Fitting a minibinder to a DUF4369 protein from Mesonia

How do you cover a patch of protein that is both greasy and charged? On this DUF4369 domain-containing protein from Mesonia, helices presented leucines and tyrosines right beside lysines, arginines and an aspartate. A binder had to bury the former without stranding the latter.

Here is the target: MNCKLFSLIGLLSLIACQSNEYEKEDFNIKIELDTSNVVLDSITLKSAKTDTKITAKHKDNSTLFKLKDSVNDLYDFKLYTNQGVINKKIWLKGEAIVIKASLKPSTLTLDTVINSPLFYEVQDNSKTLKSLYLENDQNSKIDSFLLKKISEHLDSPISFVMADTYMYRNRENLTRLIRLRDLFNQQSSNFKNHPLQINQKLDETINQLENN

And here is the starting binder: MKKSKEELLEEFGELLIFENMYPTDELDNEDNIKNIVKQFIKEFAKDYSEEEKKELFKDLKEVLKEFKKERKK

All structures and outcomes came from computational prediction, with nothing measured. Every mutation was in the 73-residue binder, and residues numbered 74 or higher belong to the target. Each mutant was built from the running best and compared with it.

We began in the binder's first helix, with E to R at position 14 and L to V at position 15. E14 had a hydrogen bond to the target's Y133 and a salt bridge to R169, while L15 lay against L129 and Y133. The pair was predicted to be very detrimental to binding. No reliable pose emerged. Arginine might have repelled R169, and valine might have fallen short.

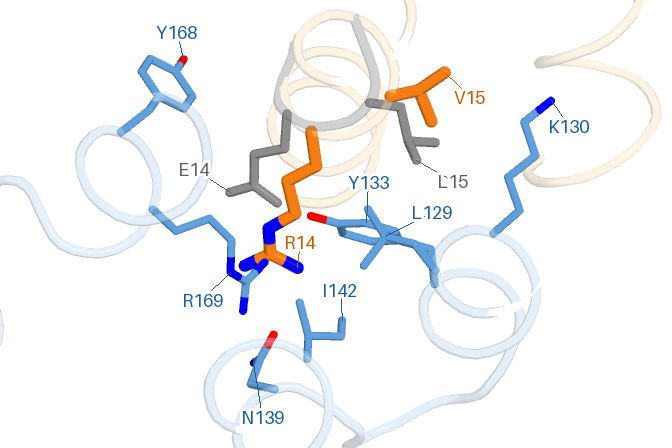
E to R at position 14 and L to V at position 15 near target L129, Y133 and R169, with old side chains gray, new ones orange and target residues blue. In every panel, a dashed line is a polar contact in that particular model; some don't hold up in repeat predictions, and the text doesn't count them.

Next came Y to E at position 22, a loop residue with no steady target contact. Predicted binding strength held about level. The glutamate only grazed K89, and the mutation was set aside.

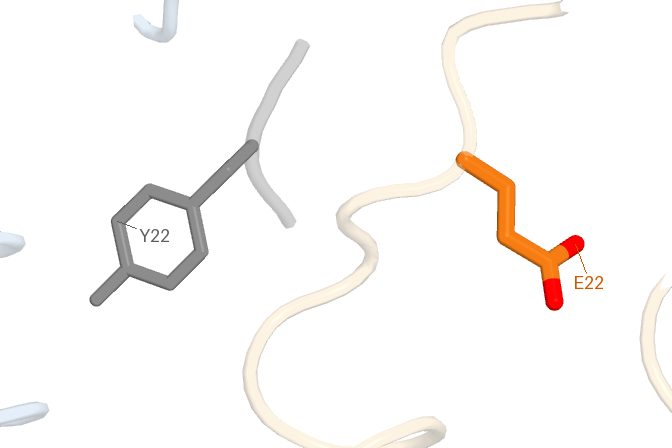
Y to E at position 22, with no target residue close enough to draw.

The next mutant combined K to L at position 3, E to Q at position 14 and E to K at position 19. K3 had hydrogen-bonded to Y133's backbone, E14 had paired with R169, and E19 had brushed S126 and K130. Given these mutations, the binder was predicted to bind worse. Its pose was uncertain, but removing two acids beside basic target residues might have been costly.

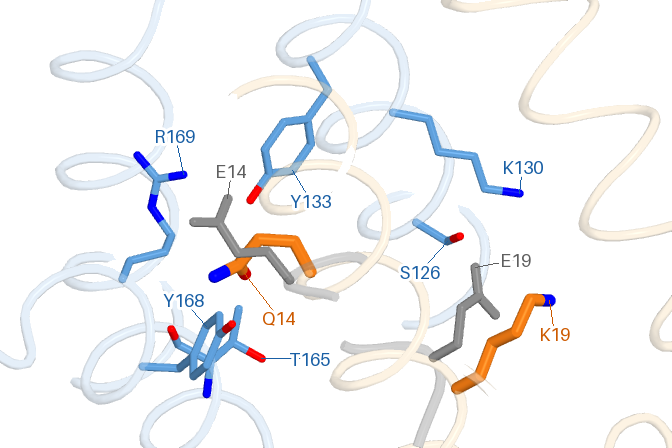
E to Q at position 14 and E to K at position 19, near target K130, Y133 and R169.

Then came F to L at position 18, in the first helix, where the ring lay against N125, S126, L129 and L146. This made little difference to computed binding. Leucine met M162 and T165 instead, suggesting that another nonpolar shape could serve. Phenylalanine stayed.

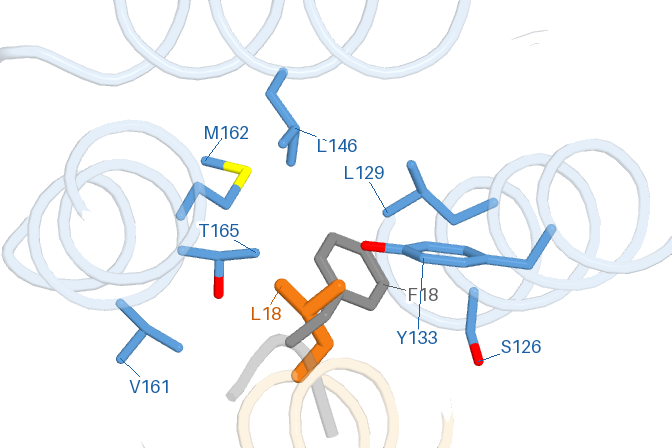
F to L at position 18, among target L129, L146, M162 and T165.

In the loop, D to L at position 25 replaced an aspartate resting on N87. It was expected to be highly detrimental to binding. There was no dependable pose, though a greasy side chain might have suited this polar edge poorly.

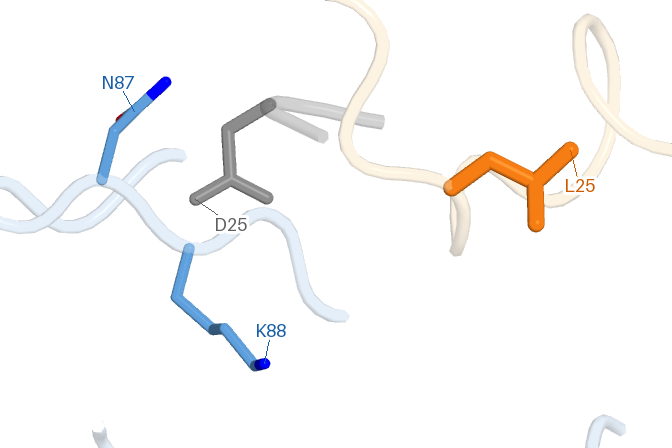
D to L at position 25, near target N87 and K88.

What about L to D at position 15, the leucine against L129 and Y133? Predicted binding weakened sharply. The complex could not be placed with confidence, and burying a charge against those side chains was a plausible cause.

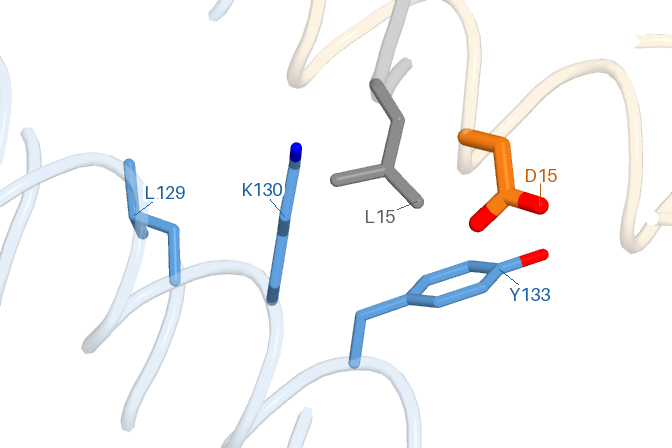
L to D at position 15, near target L129, K130 and Y133.

Another mutant carried E to K at position 11, E to F at position 14 and R to K at position 71. Both glutamates had touched Y133, E14 had paired with R169, and R71, in the third helix, had paired with D164. The binder was expected to bind worse. Without a trustworthy pose, the loss could not be traced to any one mutation.

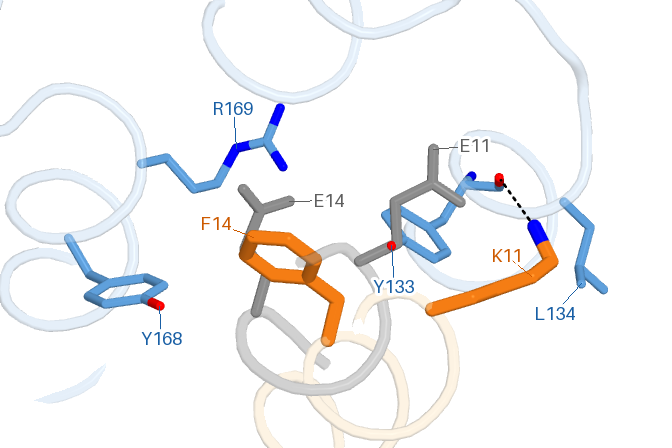
E to F at position 14 and E to K at position 11, near target Y133 and R169.

We then had E to D at position 11, against Y133, with M to S at position 21, a loop residue against V122. Together they were predicted to improve binding, and this became the running best. D11 still touched Y133 and S21 barely reached K89, so the contacts left the gain unexplained.

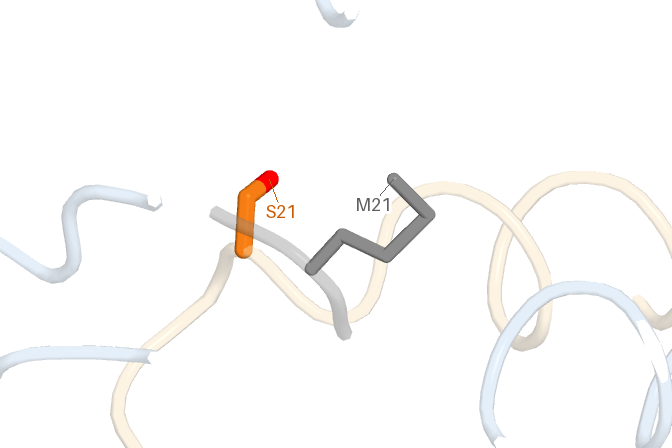
M to S at position 21, with no target residue near enough to show.

On that background came E to W at position 14 and D to E at position 25. The old residues had salt bridges to R169 and, by now, K78, respectively. The pair was predicted to be severely detrimental to binding. No convincing pose was found. Tryptophan might have been too bulky, though the longer acid could also have contributed.

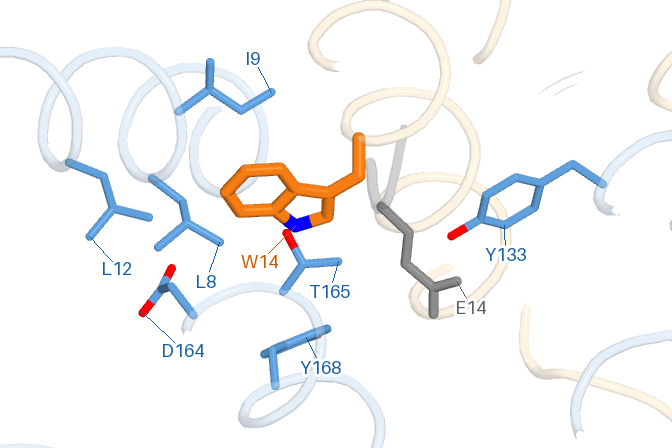
E to W at position 14, near target Y133, D164, T165 and Y168.

L to F at position 15 changed the leucine now nestled against L129, K130 and Y133. Computed binding strength fell steeply. The pose was unresolved, but the result suggested that shape mattered here as well as greasiness.

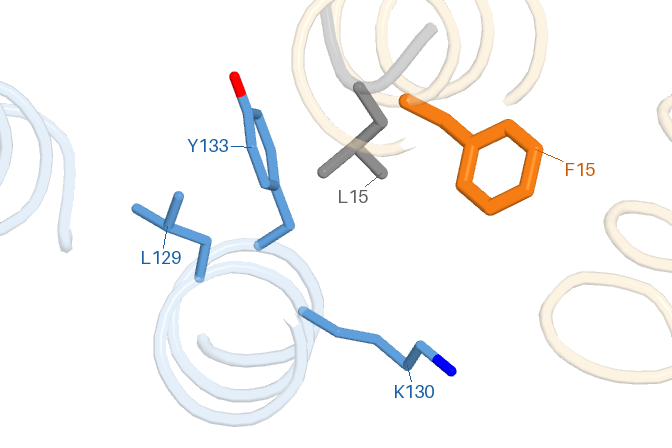
L to F at position 15, beside target L129, K130 and Y133.

Next was E to S at position 14, the residue touching Y133, Y168 and R169. With this mutation the binder was predicted to bind better, and it became the running best. Serine gave up the salt bridge but retained the hydrogen bond to Y133 and touched all three neighbors. Apparently a small polar group could do this job without a charge.

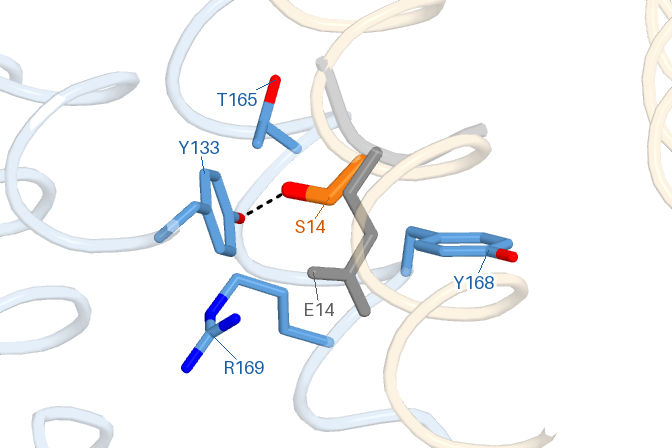
E to S at position 14, among target Y133, Y168 and R169.

D to I at position 11 replaced the aspartate lying on Y133. This was expected to improve binding, and it too was carried forward. Isoleucine met the same ring, presumably offering it a better nonpolar surface. Elsewhere, the binder's E43 gained a salt bridge to K130.

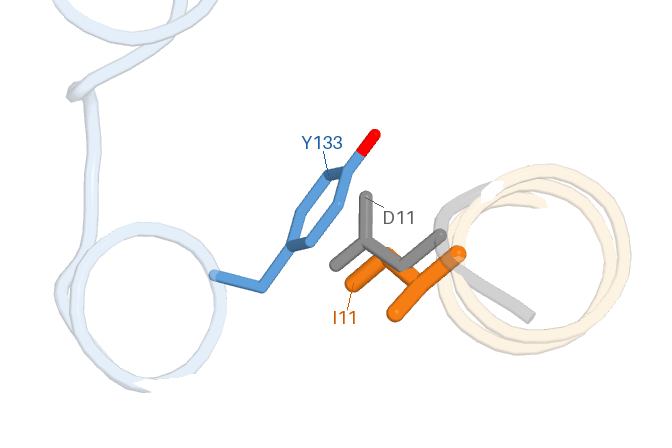
D to I at position 11, beside target Y133.

Three first-helix mutations followed: L to I at position 15, I to S at position 17 and F to D at position 18. L15 and F18 had flanked L129, while I17 had covered D164, T165 and Y168. The set was predicted to be very damaging to binding. I15 kept only Y133, S17 lost Y168, and D18 barely met the target. Much of the nonpolar core seemed to have gone at once.

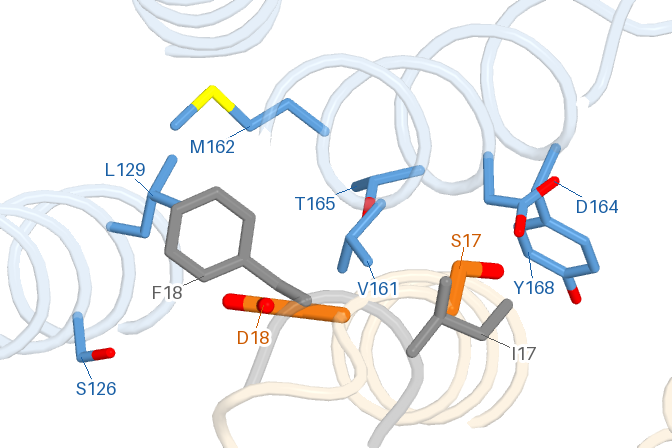
F to D at position 18 and I to S at position 17, near target L129, T165 and Y168.

Then came F to Y at position 18, whose ring now also touched M162, with N to Q at position 32, a second-helix residue without steady target contact. Predicted binding weakened. Y18 gained a hydrogen bond to N125 but lost M162, while Q32 still had no steady partner.

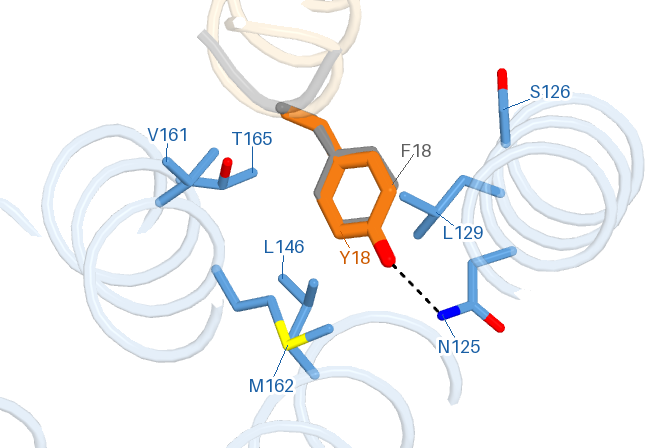
F to Y at position 18, among target N125, L129, L146 and M162.

F to Y at position 18 was also tried alone, replacing that same ring. This binder too was expected to bind worse, so the tyrosine sufficed for a loss. It again traded M162 for the hydrogen bond, and L15 slipped off L129. The hydroxyl might have disturbed the packing in this background.

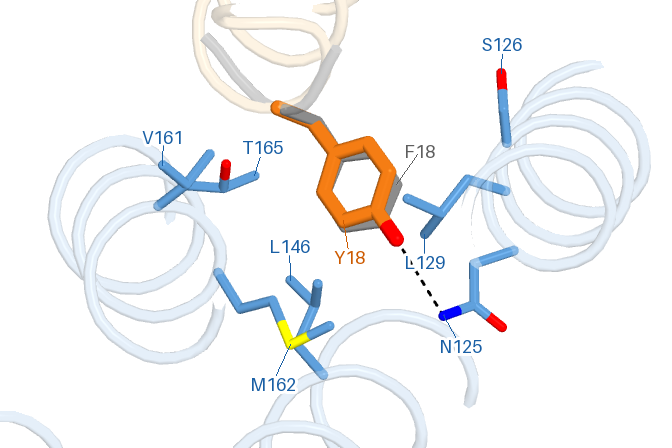
F to Y at position 18 alone, near target N125, L129 and M162.

F to R at position 18 again replaced the ring against L129, L146 and M162. It greatly impaired modelled binding. Arginine kept the backbone hydrogen bond to T165 but lost L146 and M162, and S14 lost its hydrogen bond to Y133. A charge seemed ill suited to this hollow.

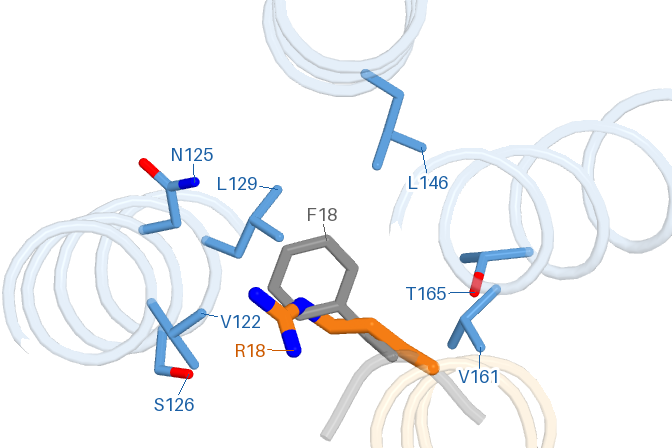
F to R at position 18, near target S126, L129, L146 and T165.

The next mutant joined S to E at position 14, F to Y at position 18 and N to Y at position 20. S14 had hydrogen-bonded to Y133, F18 had filled the hollow, and N20 had touched V161. The combination was predicted to be beneficial for binding and became the running best. E14 regained R169, Y18 lay on L129, L146 and T165, and Y20 had no steady contact. In the loop, S21 reached D164, and Y22 reached L74 and K89. Since serine had earlier beaten glutamate, and Y18 alone had lost, the gain perhaps reflected a joint repositioning.

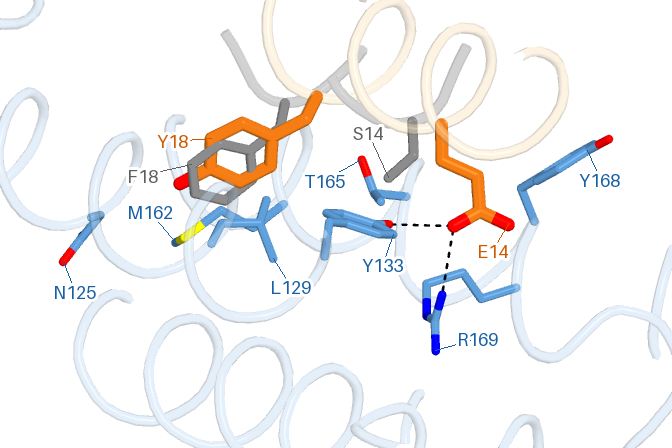
F to Y at position 18 and S to E at position 14, near target L129, Y133, T165 and R169.

From there came L to Y at position 15, E to K at position 19 and E to V at position 43. L15 had lain on L129, K130 and Y133, E19 had hydrogen-bonded to S126, and E43, in the second helix, had paired with K130. Predicted binding declined. V43 touched K130 and L134, but Y15 and K19 had no steady contacts and Y18 lost L146, changes that plausibly added up.

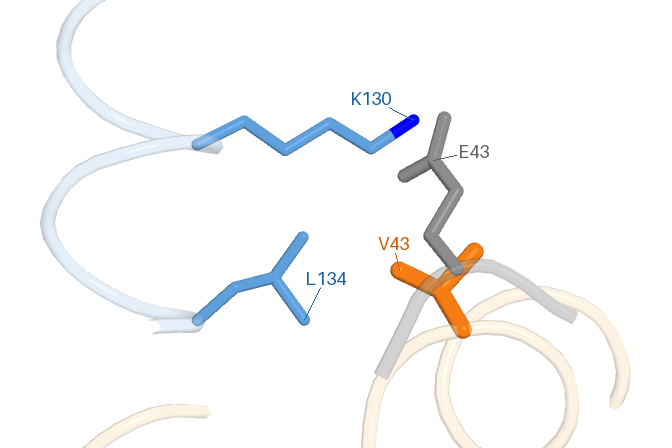
E to V at position 43, beside target K130 and L134.

The overall best was therefore the running best from just before that mutant: MKKSKEELLEIFGELLIYEYSYPTDELDNEDNIKNIVKQFIKEFAKDYSEEEKKELFKDLKEVLKEFKKERKK

It differed from the start by I11, Y18, Y20 and S21, and was predicted to bind far better, with a confidently modelled interface.

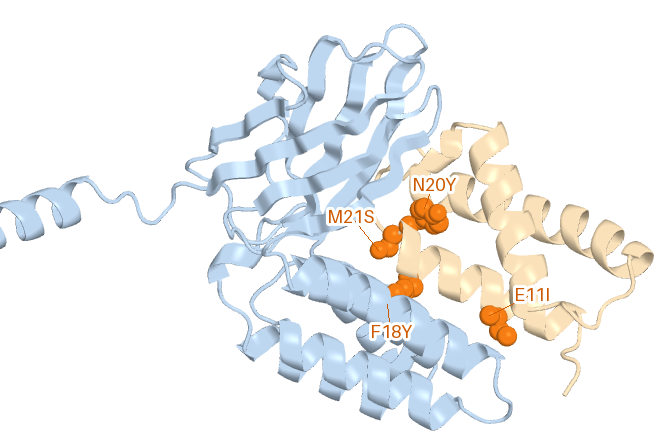
The final complex, target pale blue and binder pale orange, with side chains that differ from the start as orange spheres.

So what did this target want? The predictions favored a first helix laid across L129, Y133, T165 and Y168, with isoleucine at position 11 and leucine at position 15. Every mutant that replaced that leucine fared worse. I17 and F44 added nonpolar cover, though neither was tested alone. Position 18 favored a large, uncharged side chain: phenylalanine or leucine, or tyrosine only in the right company. Position 14 accepted glutamate or serine, both hydrogen-bonding to Y133.

Around that core, the best model paired binder D25 with K78, E43 with K130 and R71 with D164, and rested the loop at positions 22 to 24 on K89. The predictions argued against charge at positions 15 and 18, an aromatic ring at 15 and leucine at 25. Less certainly, because those mutations never came alone, they also discouraged bulky or basic residues at 14 and lysine at 19.